# Reshaping a minibinder for a bacterial cupin

The target is a bacterial cupin domain-containing protein.

Target sequence: MLKFIAASAFSTPDNGQSRREGQLSDGRAAAEVRFDAGAFGQLQKRDDAVQIRVIDGEFEFTVGSDILLLQAGESVTVAAQVPSGCFCLAAGTLLEIRIVG

Starting minibinder: MEPKVIVRTRRDGDNLLVNIRVERGGNTLRAWFSGNTVSILTTKAEMIEYTAKSLDDVIDIEYLKGYLTEEDLELLEEMAKAFEEAVEKFRAQ

This is the structural model for those sequences.
Amino acid sequence: MLKFIAASAFSTPDNGQSRREGQLSDGRAAAEVRFDAGAFGQLQKRDDAVQIRVIDGEFEFTVGSDILLLQAGESVTVAAQVPSGCFCLAAGTLLEIRIVG
Amino acid sequence: MEPKVIVRTRRDGDNLLVNIRVERGGNTLRAWFSGNTVSILTTKAEMIEYTAKSLDDVIDIEYLKGYLTEEDLELLEEMAKAFEEAVEKFRAQ
């Protein structure tokens, strides 16, 4: 099964978030992002599509015009150039997987 | 009808972070404020981003007028009020 392989320790927490880069066992670039409850991911557009998987906690995602409530085991795919952001409802961790394609 | 306003704030040391959603009917205006960056998302998923100069002027109505529909502008007044209240509450702590 696919597993995350961290390349580093988590960054120093900043605004309720910390991040570590790495990859999945199949070689895809990935990152884990920890969130405190009440922290949020700033709205952004990305050059590449990403799949964002909720490892634990609860998150409200904005993806373009959609608002999605996601819990552990659930995921969303954000196409390149689609604005997205999130709000952490219950402290948790996201796994961001870059989609090459 | 009155818009629904969802306000979420966080204190991180001396920093205020704000996430606001204002909804009325099928229209939604959303804002993220962190690190002096304001990011606005319109009903049609158009992203507008700028730097706030102070906590007293986070929602720059004059700047945003050029990007927003009349429907979004109606929601913007509620958003600006909600930001002002969030800043006042933050400063009182």

All structures and binding effects described here were predicted by computer, not measured in a laboratory.

## Step 1: R8Y and S34A

With R8Y and S34A, computed binding went down, and the starting design remained the incumbent. On the binder's first strand, Arg8 had formed a salt bridge with target Glu60 while resting against Phe87; tyrosine kept only the packing. Ala34, on strand three, still touched target Phe40. The lost charge pair was a plausible cause, though the mutations were not separated.

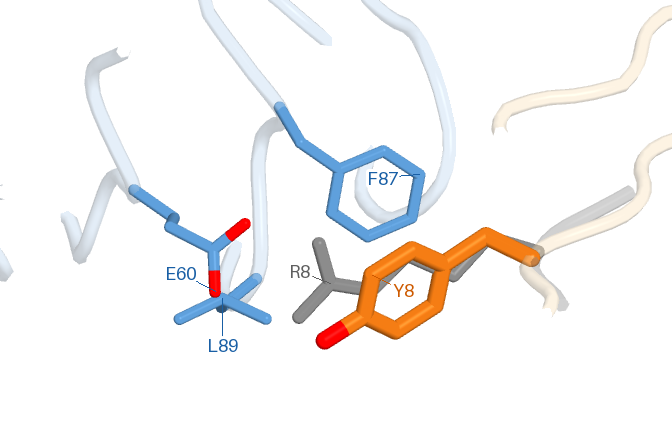
R8Y, with the old side chain in gray, the new one in orange, and target Glu60, Phe87 and Leu89 in blue. Only one of the repeated predictions is pictured each time, with dashes for its possible hydrogen bonds; the text goes by what most predictions agree on, which may be fewer bonds.

## Step 2: R10Y, N15K and W32F

R10Y, N15K and W32F improved the modelled interface and were all carried forward. Tyr10, on strand one, traded arginine's salt bridge with target Asp36 for a hydrogen bond and spread its ring across Asn15, Gly16, Gly38 and Ala39. On strand two, the binder's new Lys15 paired with target Asp14 and hydrogen-bonded to target Asn15. Phe32, on strand three, retained most of tryptophan's contacts but gave up target Gly41 and Thr62. Any of these changes could have contributed.

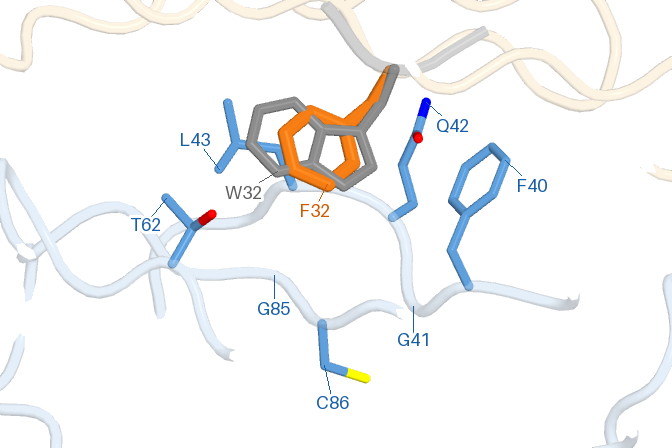
W32F among target residues including Phe40, Gln42 and Leu43.

## Step 3: L17W, F32Y and S39W

The combination of L17W, F32Y and S39W came out far behind in the prediction. Both tryptophans found contacts, but Tyr32 held only target Leu43, losing Phe40, Gln42 and Gly85. Binder Lys15 also lost its polar partners. The larger side chains may together have crowded the interface.

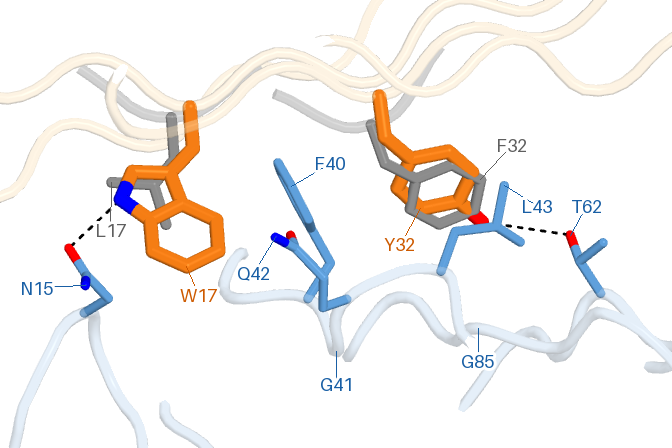
F32Y and L17W near target Asn15, Phe40 and Leu43.

## Step 4: R8F and N19Y

R8F with N19Y was computed to be unfavorable. On strand two, Tyr19 left target Phe40 for Phe87 and a hydrogen bond to Glu60, while Phe8 lacked arginine's salt bridge to that glutamate. A neutral hydrogen bond may have been a poor substitute for the charge pair.

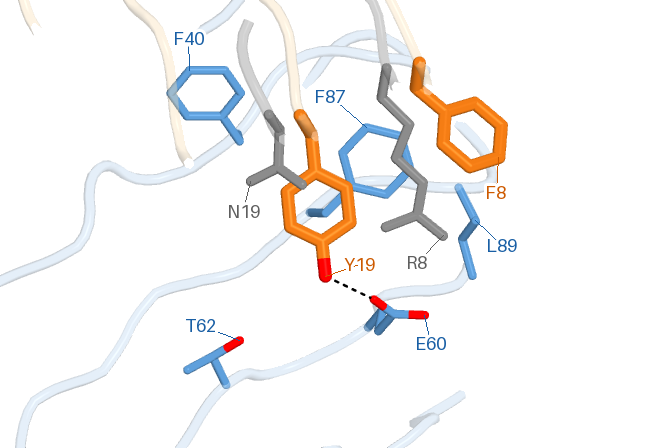
N19Y and R8F near target Phe40, Glu60 and Phe87.

## Step 5: R30Q

R30Q was expected to enhance affinity and joined the incumbent. Arg30, on strand three, had lain against target Thr62 and Ile67 without forming a salt bridge. Glutamine instead hydrogen-bonded to Thr62, suggesting that a shorter, neutral amide suited this hydroxyl better than an unpaired charge.

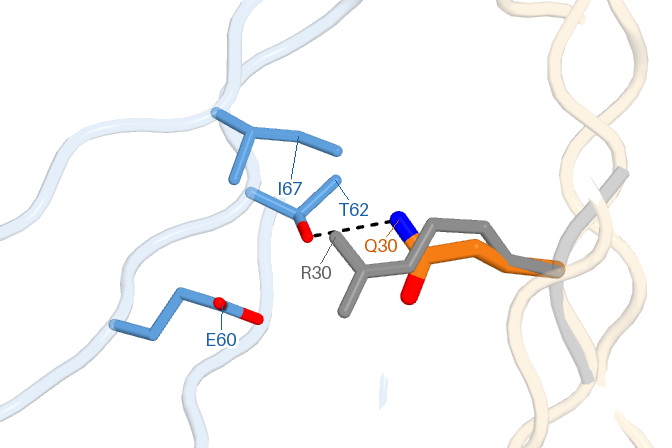
R30Q beside target Glu60, Thr62 and Ile67.

## Step 6: Y10I and D12N

Computed binding fell sharply with Y10I and D12N, both on strand one. Ile10 reached target Phe40 but abandoned Asn15, Gly16 and Asp36. Asn12 removed a negative charge close to target Asp14, in principle a relief, yet binder Lys15 lost its bonds to that same loop. The losses apparently outweighed any benefit.

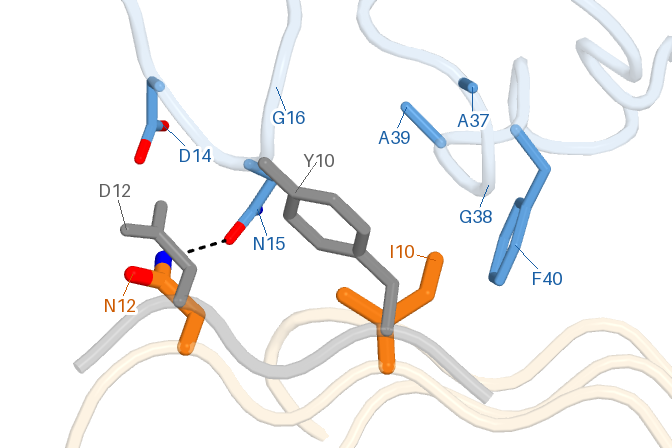
Y10I and D12N near target Asp14, Asn15 and Ala39.

## Step 7: R8E, I40V and L41T

Together, R8E, I40V and L41T were computed to be strongly unfavorable. The binder could not be placed reliably, so its new contacts were unknown. Glu8 might have repelled target Glu60, and threonine might have weakened the hydrophobic contact that Leu41, on strand four, had made with target Leu43 and Pro83.

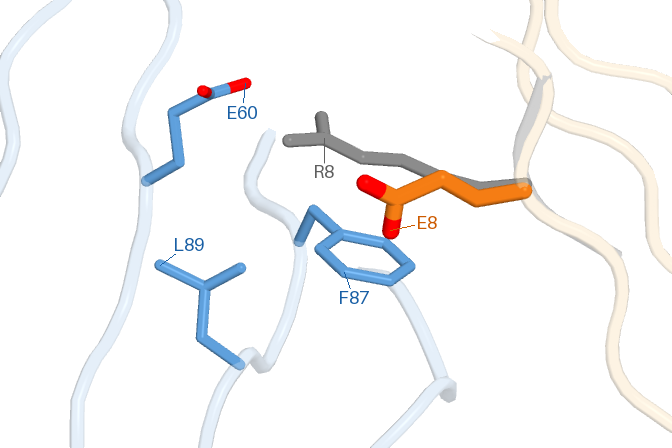
R8E overlaid on the incumbent's pose, beside target Glu60, Phe87 and Leu89.

## Step 8: T37A and M47T

The modelled interface deteriorated greatly under T37A and M47T. Met47, on strand five, had stretched along target Leu43, Gln44, Lys45 and Pro83; the shorter threonine reached only Leu43 and Pro83. Backbone hydrogen bonds from binder positions 37 and 32 to target Gln42 also disappeared, so lost reach may have been only part of the cost.

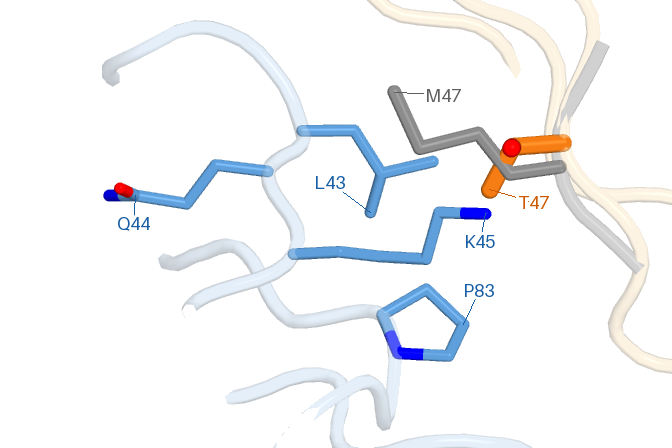
M47T against target Leu43, Gln44, Lys45 and Pro83.

## Step 9: E23D, I40Y and M47D

E23D, I40Y and M47D were expected to reduce affinity substantially. Asp47 gained a salt bridge with target Lys45 but surrendered methionine's packing against Leu43 and Gln44, possibly a poor exchange. Binder positions 23 and 40 had little contact with the target before or after, although they could have affected the fold.

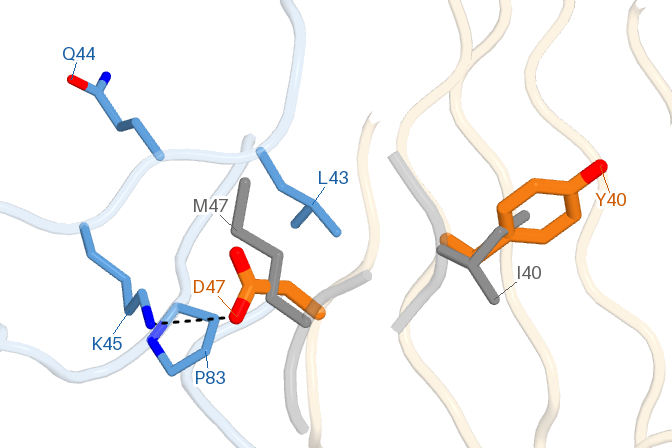
M47D and I40Y with target Leu43, Lys45 and Pro83.

## Step 10: L17N and F32W

L17N and F32W left computed binding about level, and the incumbent stayed. Asn17, on strand two, hydrogen-bonded to target Asn15 as binder Lys15 stopped doing so. Trp32 kept phenylalanine's contacts and added target Cys86, suggesting that either ring could fit.

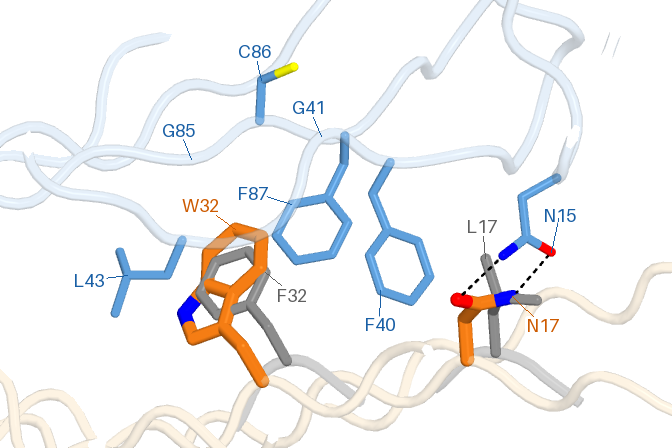
F32W and L17N near target Asn15, Phe40 and Cys86.

## Step 11: L17N

On its own, L17N was computed to be neutral and was not kept. Like leucine, asparagine lay against target Asn15 and Phe40. Its hydrogen bond to target Asn15 again replaced the one from binder Lys15, perhaps an even trade.

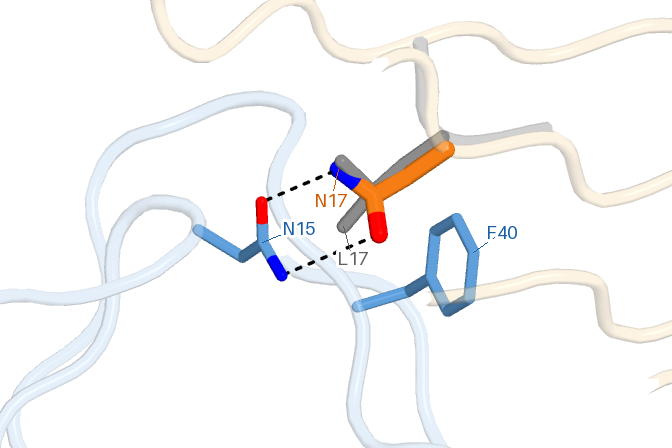
L17N beside target Asn15 and Phe40.

## Step 12: S34A

S34A roughly tied with the incumbent in the prediction, so serine stayed. Alanine preserved the contact with target Phe40 but dropped a hydrogen bond to target Asn15. The hydroxyl appeared dispensable.

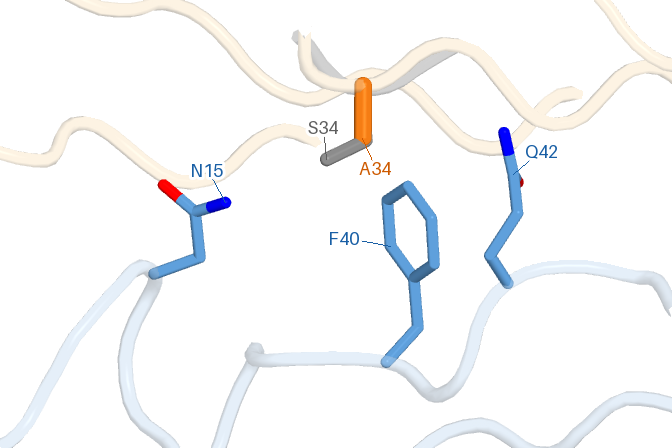
S34A beside target Asn15, Phe40 and Gln42.

## Step 13: R8Y

R8Y alone sent computed binding down. Tyrosine again met target Phe87 without replacing the salt bridge to Glu60, and binder Phe32 lost its hold on target Gln42. Since S34A had been neutral, this pointed to the loss of Arg8 as the likelier problem in step 1.

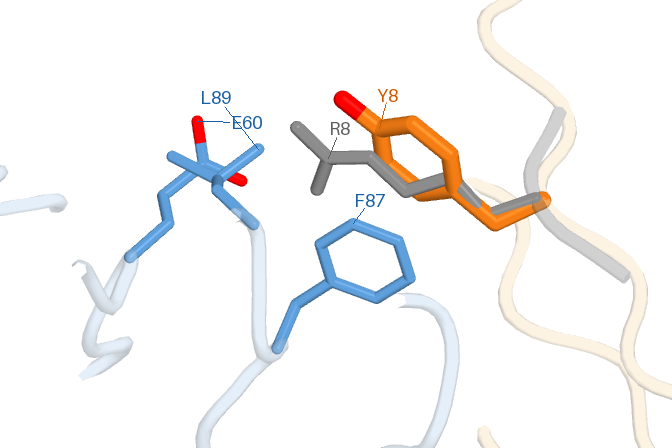
R8Y facing target Glu60, Phe87 and Leu89.

## Step 14: Y10W

With Y10W, the modelled interface deteriorated. Tryptophan covered the same target residues as tyrosine but made no hydrogen bond to Asp36. That suggested a role for the hydroxyl beyond the ring's packing.

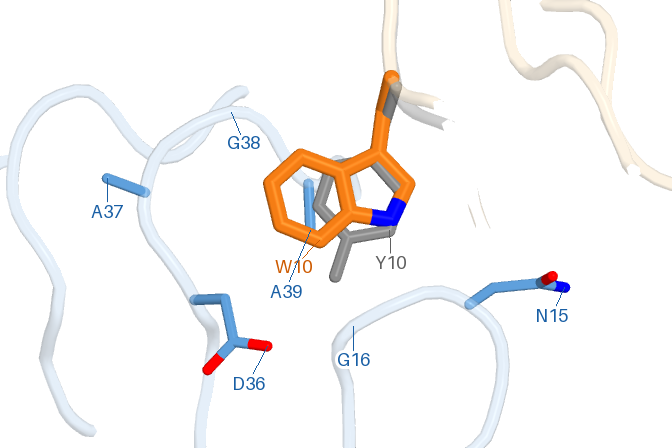
Y10W against target Asn15, Asp36 and Ala39.

## Step 15: L17A, E23L and M47Y

L17A, E23L and M47Y finished far behind in the prediction. Ala17 lost touch with target Asn15, and Leu23 found no lasting partner. Tyr47 kept methionine's packing and even added a hydrogen bond to the backbone of target Leu43. Binder Lys15 and Phe32 lost hydrogen bonds, but that had been harmless in step 11, so the contacts did not explain so large a drop.

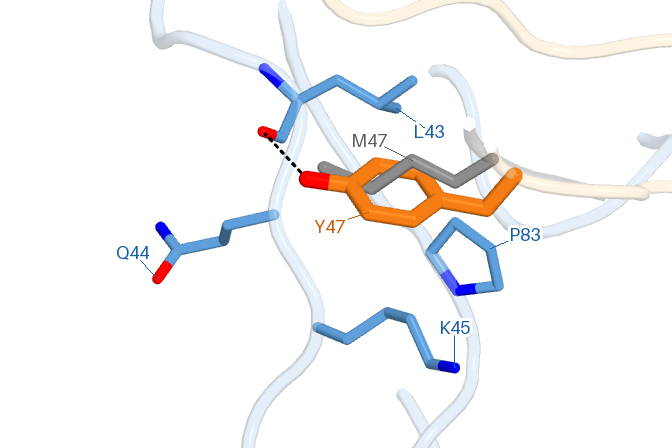
M47Y against target Leu43, Gln44, Lys45 and Pro83.

## Step 16: Y10Q

Y10Q was expected to reduce affinity. Glutamine touched target Ala39 and bonded to the backbone of Asn15, but lacked tyrosine's broad coverage and its link to Asp36. This site seemed to reward a flat ring and a hydrogen-bond donor together.

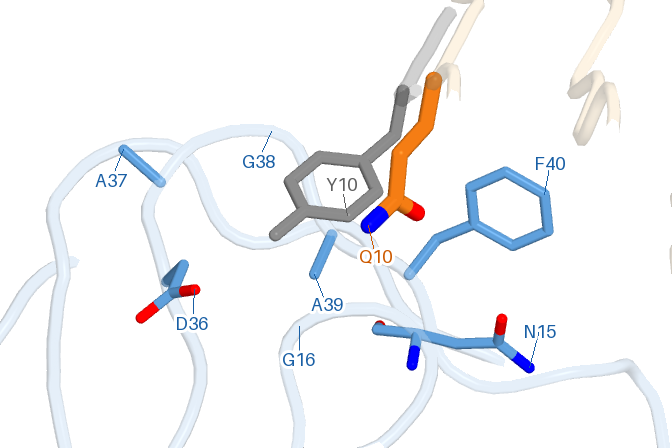
Y10Q near target Asn15, Asp36 and Ala39.

## Step 17: Q30I and I40N

Computed binding dropped steeply with Q30I and I40N, and no dependable binding arrangement emerged. Isoleucine's side chain could not reproduce glutamine's hydrogen bond to target Thr62. Binder Ile40 had only grazed the target, so a polar replacement may instead have disturbed the binder's own core.

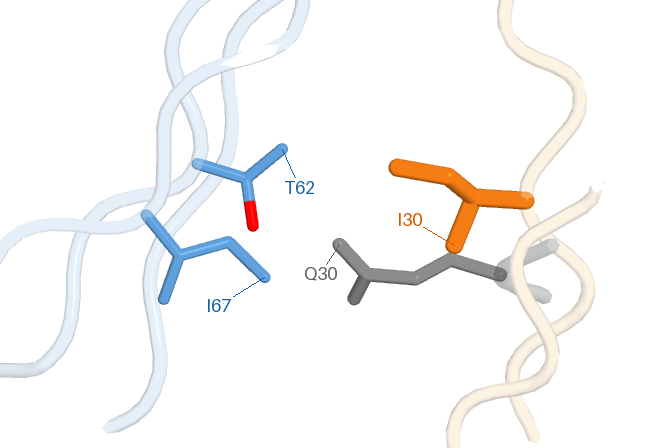
Q30I superimposed on the incumbent's pose, beside target Thr62 and Ile67.

## Step 18: N19L and G35N

N19L and G35N came out ahead in the prediction, and both entered the incumbent. Where Asn19 had touched only target Phe40, leucine spanned Phe40 and Phe87, a natural setting for a hydrophobic side chain. Asn35, in a binder loop, hydrogen-bonded to target Asn15 as binder Ser34 let go of it. Binder Thr43 also gained a backbone hydrogen bond to target Ser65. The gain could not be assigned to either mutation alone.

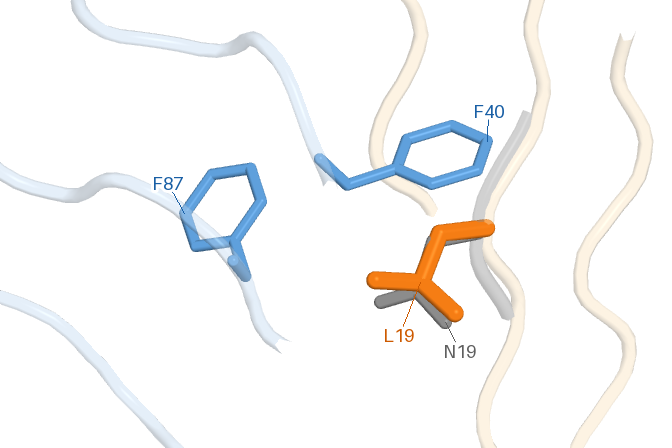
N19L beside target Phe40 and Phe87.

## Step 19: L19M

L19M made no appreciable difference to computed binding, and leucine was retained. Methionine contacted the same target rings, Phe40 and Phe87, suggesting that either hydrophobic shape served.

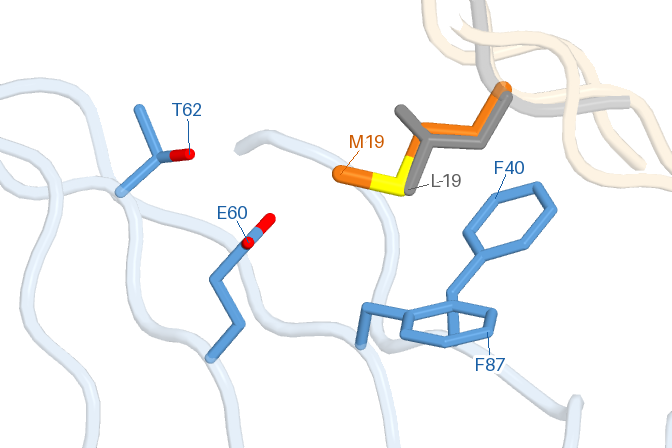
L19M near target Phe40, Glu60, Thr62 and Phe87.

## What this target wants from a binder

The best design came from step 18, carried R10Y, N15K, N19L, R30Q, W32F and G35N, and finished far ahead of the start in the prediction, with a confidently modelled interface.

Final sequence: MEPKVIVRTYRDGDKLLVLIRVERGGNTLQAFFSNNTVSILTTKAEMIEYTAKSLDDVIDIEYLKGYLTEEDLELLEEMAKAFEEAVEKFRAQ

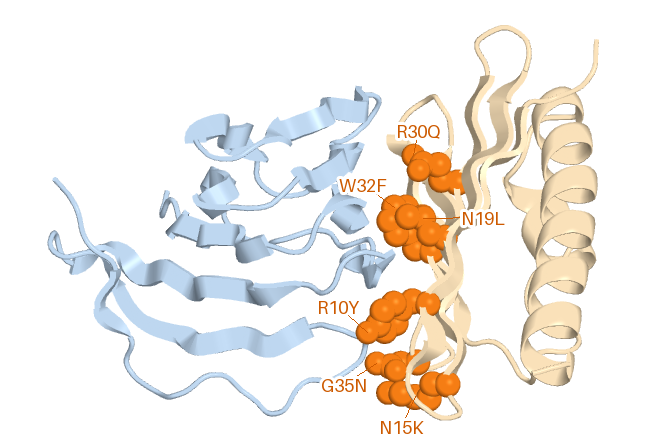
The final complex, with the target in pale blue, the binder in pale orange, and side chains changed from the start as orange spheres.

The predictions favored a hydrophobic center: leucine or methionine at binder position 19 against target Phe40 and Phe87, and phenylalanine, or possibly tryptophan, at 32 against Phe40 and Leu43. Binder Leu41 and Met47 covered target Leu43 and Pro83, though both were only ever mutated alongside other residues.

Around that center, they favored specific polar partners. Single mutations supported binder Arg8 for target Glu60, Tyr10 for Asp36, and Gln30 for Thr62. Binder Lys15 and Asn35 engaged the target loop holding Asp14 and Asn15, but their separate contributions were unresolved. Binder Arg21, also paired with Glu60, was never varied.

Binder positions 17 and 34 tolerated asparagine and alanine, respectively. The predictions disfavored removing the positive charge at 8 or replacing Tyr10, along with combinations that shortened Met47, made position 40 polar, or added several bulky rings at once.